Researcher: The target is a DUF6916 family protein from Methylovulum miyakonense, possibly a single domain, with this sequence: MLDTVCAQNFNPHIGKACRLSHPDGLSFDLVIDSVTETPKLQRPQDIRTPFSVLLTGDLTASFHLGTFTIEVDGATFLSDVYIERVAPPWGLEPDKAFYQIIFN

The starting design is a 76-residue minibinder: MTREEKIKETARRHRDRILKLSPSEQQKAIAEASRALYRLLYGITVPTGLFDPPPPDRSGHPSYEEQQRLVEILFQ

Here is the predicted structure of the unmutated complex.
């Protein structure tokens, strides 16, 4: 669930392909590239360390933003995840589409 | 009002709204707030449709690092 998932839940999947399914019936294949914790954003009432996930995909089959179900290894990992395209991180190749998920 | 004061006030208003939302609603609201801050900081309007192209006279989506900075501003 979105309110209980933490960075450690993503760690085993770093480097894996995942499938994003949109309610419209469209799907996109991405790679989970990295997970970054942002503890300086943690508020006193939070029980989870805030983190973000970077994903990559093919430029020719890209999207800008949407809410998706994420499948990894043929099984639903997370549902109702908002994912938004970002410009490439500093120093990385611009020949891929980059996407971010923010968990606060 | 100075530019910095406008950015802080915009961040505060969005933050107050975001903290009242469910987790799934918060992700979307954070993205909306980040786009508002990006517009204030850089003068760039980020497209919002599933397949919307970038505006013709620019523009990137914020970079991964820029997006992280916008979230920091939002919750400082």
């Amino acid at each position: 669930m979105l309110d209980t998932v933490c960075a450690q839940n993503f760690n085993p999947h770093i480097g894996k392909a995942c499938r994003l399914s949109h309610p419209d019936g469209l799907s996109f294949d991405l790679v989970i590239d990295s997970v970054t914790e942002t503890p300086k954003l943690q508020r006193p009432q939070d029980i989870r360390t805030p983190f973000s996930v970077l994903l990559t995909g093919d430029l020719t089959a890209s999207f800008h933003l949407g809410t998706f179900t994420i499948e990894v290894d043929g099984a639903t990992f997370l549902s109702d995840v908002y994912i938004e395209r970002v410009a490439p991180p500093w120093g990385l190749e611009p020949d891929k589409a980059f996407y971010q998920i923010i968990f606060n | 009002m100075t530019r910095e004061e406008k950015i802080k006030e915009t961040a505060r208003r969005h933050r107050d709204r975001i903290l009242k939302l469910s987790p799934s609603e918060q992700q979307k609201a954070i993205a909306e707030a980040s786009r508002a801050l990006y517009r204030l900081l850089y003068g760039i309007t980020v497209p919002t449709g599933l397949f919307d192209p970038p505006p013709p006279d620019r523009s990137g989506h914020p970079s991964y690092e820029e997006q992280q900075r916008l979230v920091e501003i939002l919750f400082q």

How does it sit?

Modeller: All structures and binding effects here are inferred by computation, not observed. The binder's helix 2 lies against the target's Y82 and E84. A long binder loop follows, covering target residues that include L26, F28, H64 and R85 to A87. Helix 3 then meets the target's L54, P89, Q100 and L41. This design is our first reference, the best so far, to which each step's mutations are applied.

Researcher: Does P62V, in the long loop, strengthen the binder's hold?

Modeller: No, predicted binding stays roughly where it was. Proline and valine both make a backbone-to-backbone hydrogen bond with the target's A87, which needs no particular side chain. The reference stands.

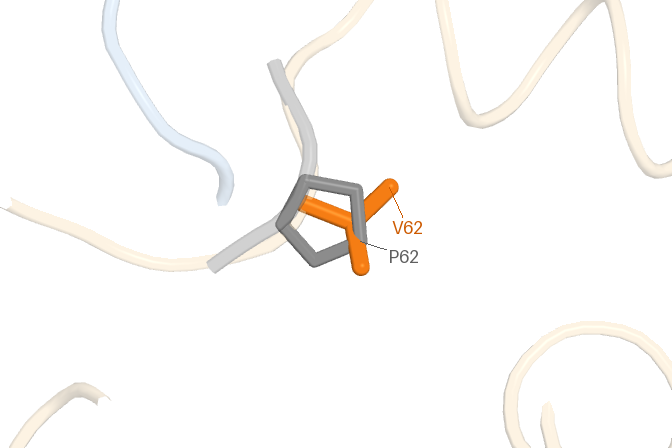
P62V, with the old side chain gray and the new one orange; target residues, blue in these close-ups, are too distant to be drawn here. Here and below, any dashes link polar atoms that lie close in one sampled model; the description keeps to bonds found in a majority of the models.

Researcher: Would Q27Y, in helix 2, likely compromise the hold?

Modeller: Yes, it is predicted to. The glutamine rests against the target's Y82 and hydrogen-bonds to the backbone of Y82 and I102. With tyrosine, no reliable binding arrangement emerges. Presumably a rigid ring cannot replace that slim amide, so Q27 stays.

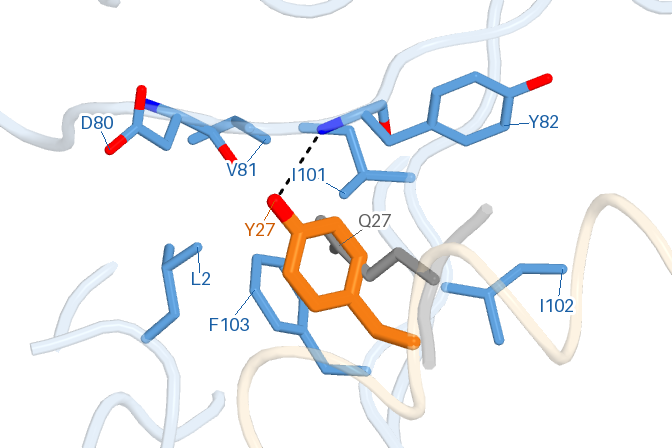
Q27Y among the target's D80 to Y82 and I101 to F103.

Researcher: Does H61Y, in the loop, weaken or strengthen the association?

Modeller: It strengthens it in the prediction. Tyrosine gives up histidine's hydrogen bond to the target's H64 but still lies against H64, R85 and V86. Its larger, less polar ring may cover that patch better. This becomes the reference.

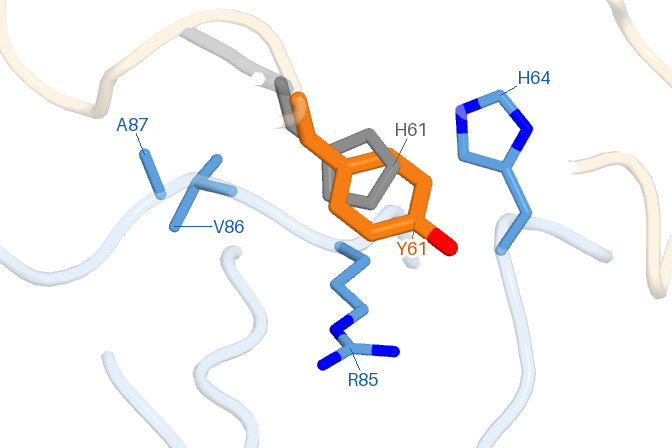
H61Y beside the target's H64, R85, V86 and A87.

Researcher: Is it true that S24A, in helix 2, would leave binding unaffected?

Modeller: Yes, computed binding is essentially unaffected. Alanine keeps serine's contact with the target's L2 and loses a backbone hydrogen bond to D3, apparently at little cost. The mutation is not kept.

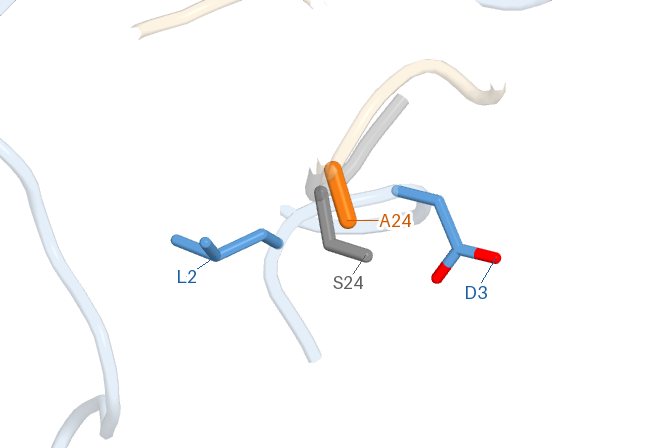
S24A near the target's L2 and D3.

Researcher: Would K28M, in the same helix, be expected to raise or lower binding?

Modeller: Neither; it would likely leave binding unchanged. Both long side chains lean on the target's Y82, suggesting that lysine's charge matters little. Contacts added elsewhere bring no net benefit, and K28 stays.

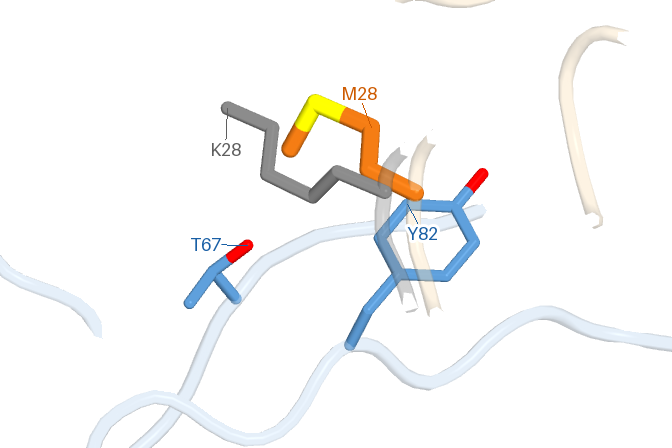
K28M with the target's T67 and Y82.

Researcher: Is Y61E affinity-enhancing, affinity-reducing or neutral?

Modeller: Affinity-reducing, as modelled. Glutamate still touches the target's R85, but forms no salt bridge and loses tyrosine's packing with H64 and V86. A carboxylate seems a poor substitute for that nonpolar surface, so Y61 remains.

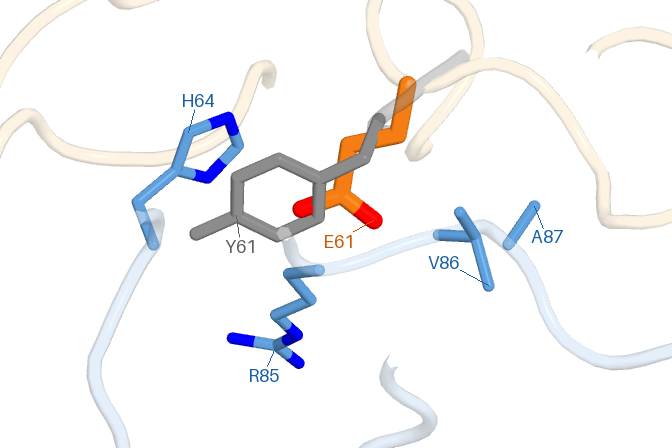
Y61E beside the target's H64 and R85 to A87.

Researcher: Does T48S, in the loop, strengthen the hold?

Modeller: No, predicted binding gets weaker, and T48 stays. Either residue only grazes the target's L65, so direct contacts don't explain it. The target's H64 loses a backbone hydrogen bond from the binder's P47 and gains one from its D52, hinting that the loop shifts.

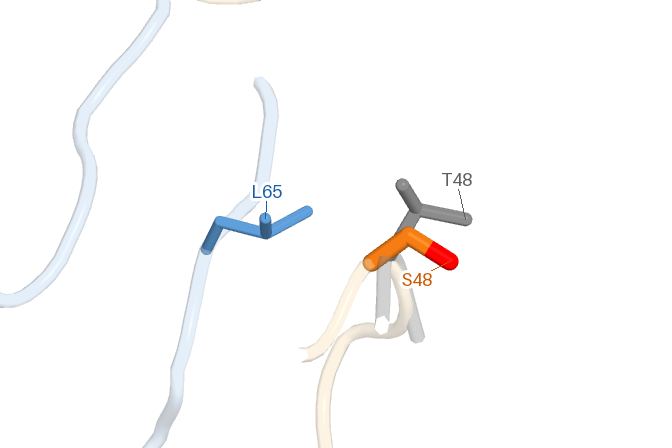
T48S near the target's L65.

Researcher: Would A31L, in helix 2, likely compromise the hold?

Modeller: Unlikely; the predicted hold stays about the same. Alanine contacts the target's Y82, and leucine also reaches E84 and I102. However, the binder's Q27 and Q67 lose hydrogen bonds to those last two residues, perhaps offsetting the extra packing. The reference is unchanged.

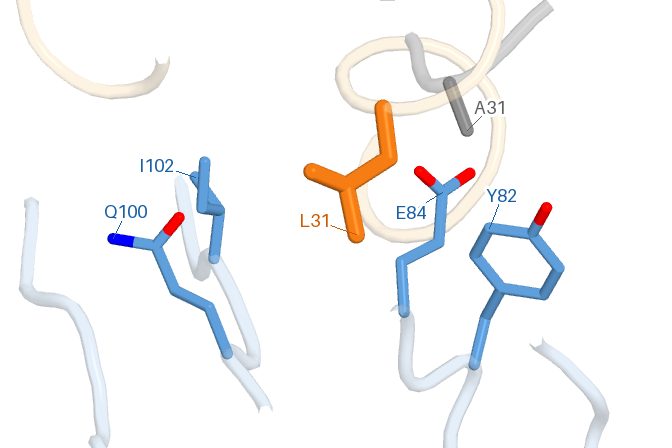
A31L among the target's Y82, E84, Q100 and I102.

Researcher: Do L19I in helix 1, K28A and Y61N together weaken or strengthen the association?

Modeller: They weaken it greatly in the prediction, leaving no dependable docking. In the reference, L19 skims the target's R43 and Q45, K28 leans on Y82, and Y61 covers H64, R85 and V86. This step cannot apportion the blame, and all three mutations are dropped.

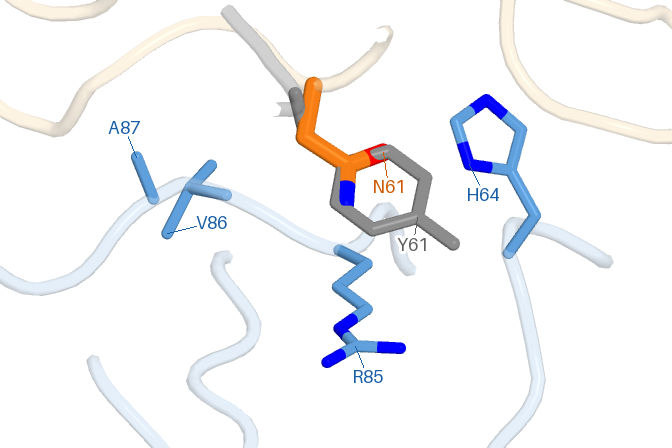
Y61N, one of the three mutations, with the target's H64 and R85 to A87.

Researcher: Would Y61N alone leave binding unaffected?

Modeller: No, computed binding drops, though less than with the trio. Asparagine touches the target's R85 and hydrogen-bonds to its backbone, but loses H64 and V86. As with glutamate, a polar group appears not to make up for lost packing. Y61 stays.

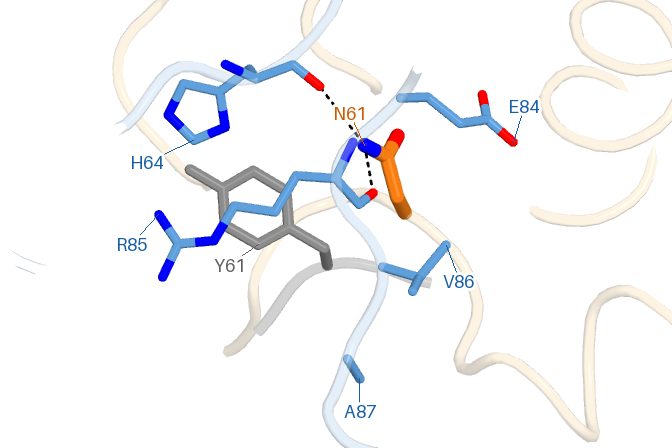
Y61N near the target's H64 and E84 to A87.

Researcher: Would A31G be expected to raise or lower binding?

Modeller: Raise it, most likely, making this the new reference. Glycine trades alanine's packing against the target's Y82 for a faint touch on Y82 and E84, while the binder's Y64 gains a backbone hydrogen bond with the target's A87. The binder may settle differently, but since bulky leucine is tolerated, simple crowding doesn't explain the gain.

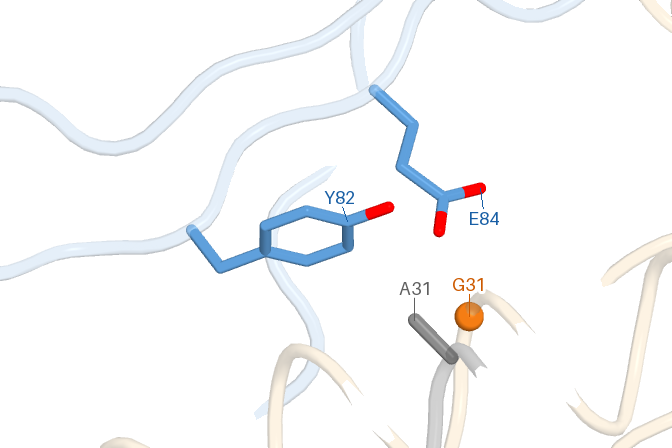
A31G beside the target's Y82 and E84.

Researcher: How would you classify Q27W: enhancing, reducing or neutral?

Modeller: Strongly affinity-reducing, by prediction, with no trustworthy placement of the binder. Like tyrosine, tryptophan probably cannot fit where glutamine bonds to the target's backbone at Y82 and I102. Q27 stays.

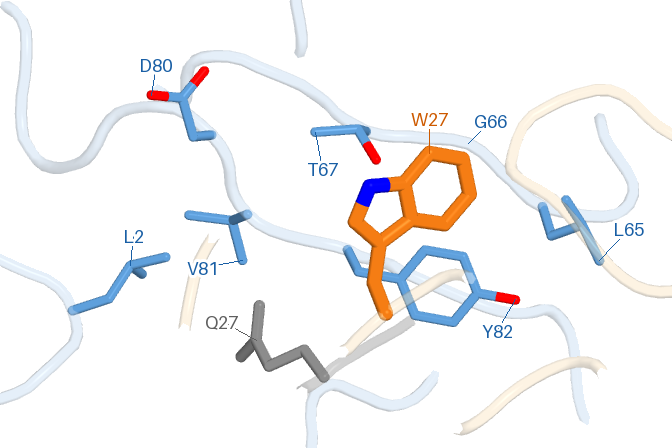
Q27W laid onto the earlier design's pose, near the target's L65 to T67 and D80 to Y82.

Researcher: Do Q26W in helix 2, with T48M and G49H in the loop, strengthen the hold?

Modeller: No, modelled binding weakens, and none is kept. Q26 only brushes the target's R43, and tryptophan adds mere glancing contact with D46 and N104. Positions 48 and 49 remain marginal near the target's H64 and L65. Hydrogen bonds from binder R35 to target Y82 and binder Y64 to target A87 disappear, but no single mutation can be blamed.

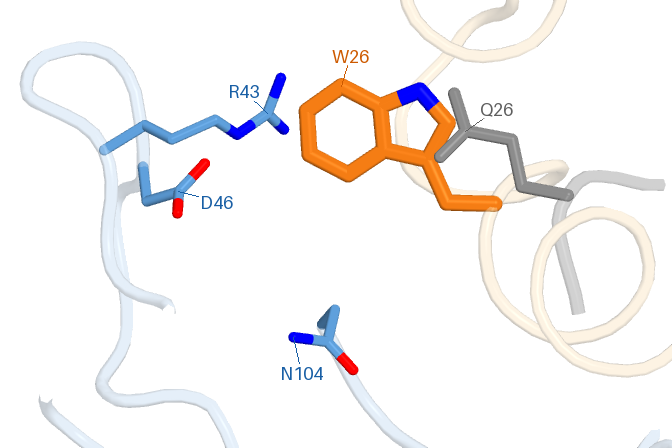
Q26W, one of the three mutations, near the target's R43, D46 and N104.

Researcher: Would Y61V likely compromise the hold?

Modeller: Unlikely; the predicted hold is about the same, although valine only skims the target's H64, V86 and A87, where tyrosine packs. Contacts don't fully explain this. With glutamate and asparagine both worse, nonpolar character may matter more than size. The reference keeps Y61.

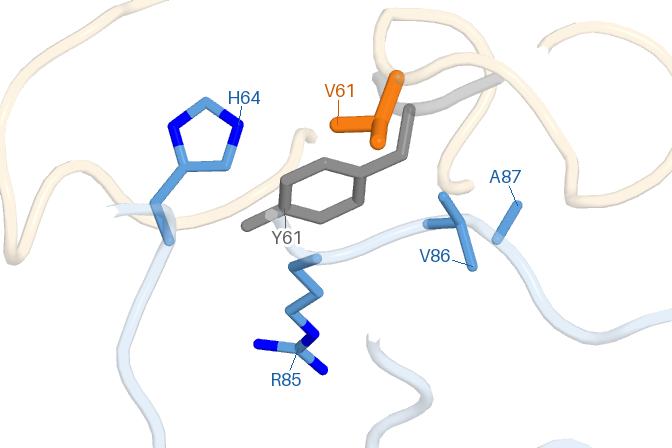
Y61V beside the target's H64, R85, V86 and A87.

Researcher: Does F51L, in the loop, weaken or strengthen the association?

Modeller: Neither, according to the prediction. Leucine sits against the target's L26 and F28 as phenylalanine does, so this greasy patch seems not to require a ring. F51 stays.

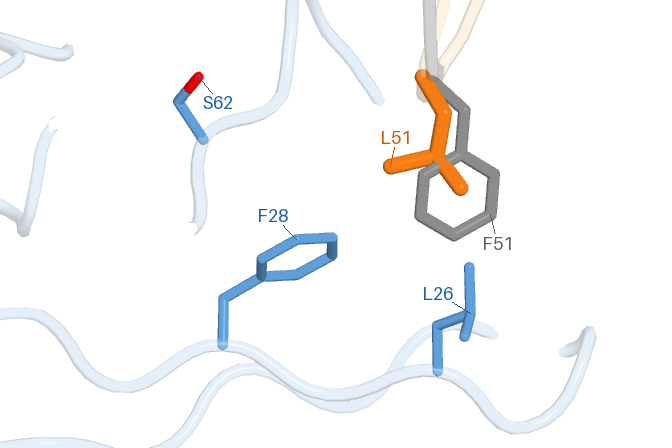
F51L with the target's L26, F28 and S62.

Researcher: Is it true that P62E would leave binding unaffected?

Modeller: No, binding is expected to drop. The backbone bond to the target's A87 survives, but glutamate brings a negative charge close to the target's E84. Repulsion is the likely cause, since uncharged valine is tolerated. The mutation is discarded.

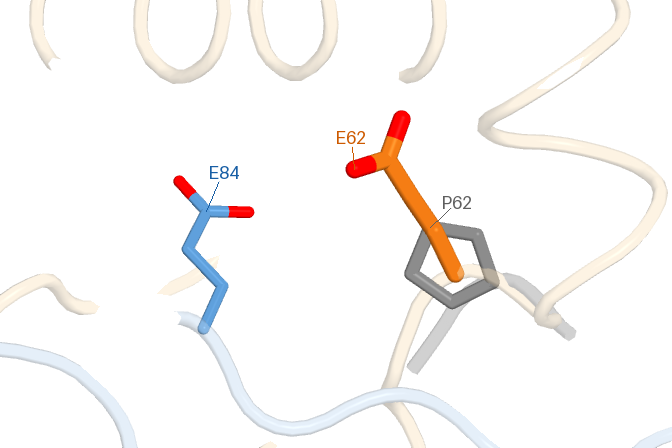
P62E near the target's E84.

Researcher: Would Q27F, with R58F in the loop and F75Q in helix 3, raise or lower binding?

Modeller: Lower it sharply, as computed, and no convincing complex forms. The trio removes Q27's hydrogen-bonding amide, R58's packing with the target's P88 and P94, and F75's with R43. The result fits the other rings at position 27, though Q27F isn't isolated. The reference stands.

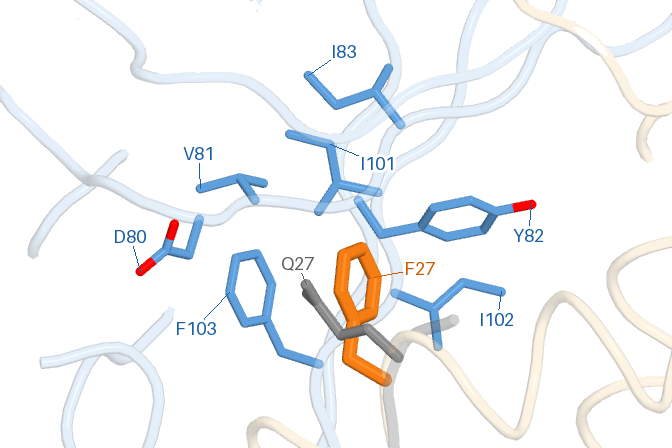
Q27F, one of the three mutations, among the target's D80 to I83 and I101 to F103.

Researcher: Is Q26R affinity-enhancing, affinity-reducing or neutral?

Modeller: Affinity-enhancing in the prediction, so it joins the reference. Where glutamine just brushes the target's R43, arginine forms a salt bridge with D46 and a hydrogen bond to the backbone of N104. Its length and positive charge seem well matched to those partners. The binder's S24 also gains hydrogen bonds to the target's D3.

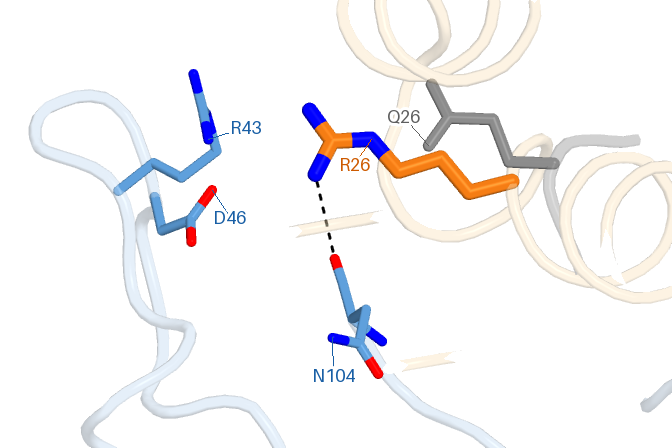
Q26R with the target's R43, D46 and N104.

Researcher: Do L50P and P62L in the loop, with Q67R in helix 3, strengthen the hold?

Modeller: Yes, predicted binding strengthens, and all three are kept. Position 50 loses the target's F63 and a backbone bond with H64, but proline retains H22 and adds the hydrophobic L26, F28 and F68. L62 preserves the backbone bond to the target's A87. R67 turns glutamine's hydrogen bond with the target's E84 into a salt bridge, still touches V86 and bonds to Q100, while the binder's R35 loses its own bridge to E84. No mutation can be credited alone.

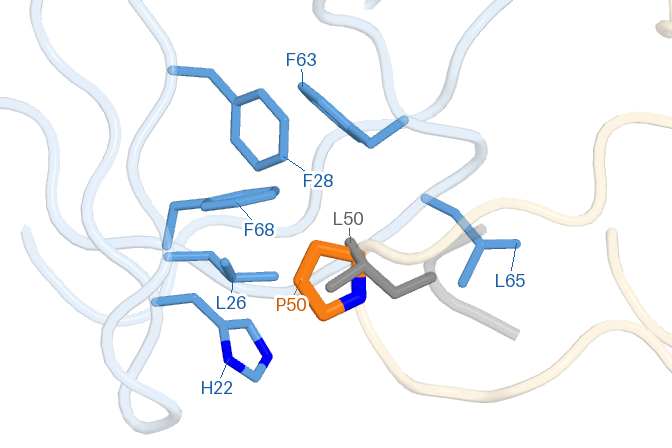
L50P, one of the three mutations, among the target's H22, L26, F28, F63, L65 and F68.

Researcher: Which design is best overall?

Modeller: The one carrying Q26R, A31G, L50P, H61Y, P62L and Q67R. It is predicted to bind far better than the start, with a confidently modelled interface. Its sequence is: MTREEKIKETARRHRDRILKLSPSERQKAIGEASRALYRLLYGITVPTGPFDPPPPDRSGYLSYEERQRLVEILFQ

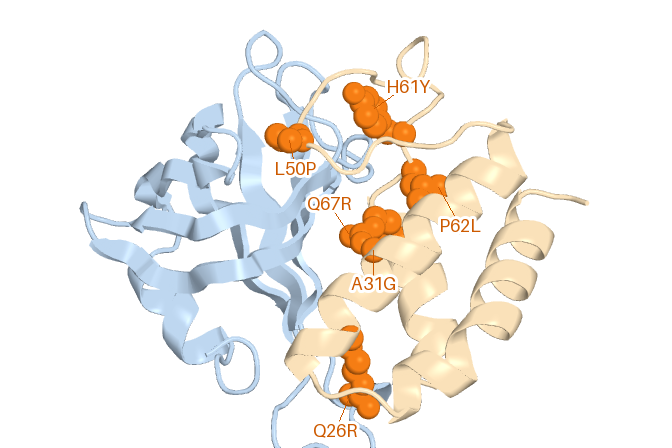
The final complex, target pale blue and binder pale orange, with side chains that differ from the start as orange spheres.

Researcher: What does this target want from a binder?

Modeller: In helix 2, the predictions favor glutamine at 27 for the target's backbone at Y82 and I102, arginine at 26 for its D46, and glycine at 31. In the loop, they favor a largely nonpolar side chain at 61 by the target's H64 and V86, and hydrophobic cover for its L26 and F28. The binder's 62 and 64 make backbone bonds to the target's A87. Proline at 50, leucine at 62 and arginine at 67, facing the target's E84, are supported only as a set.

The predictions argue against aromatic rings at binder position 27, glutamate or asparagine at 61, negative charge at 62, and serine at 48.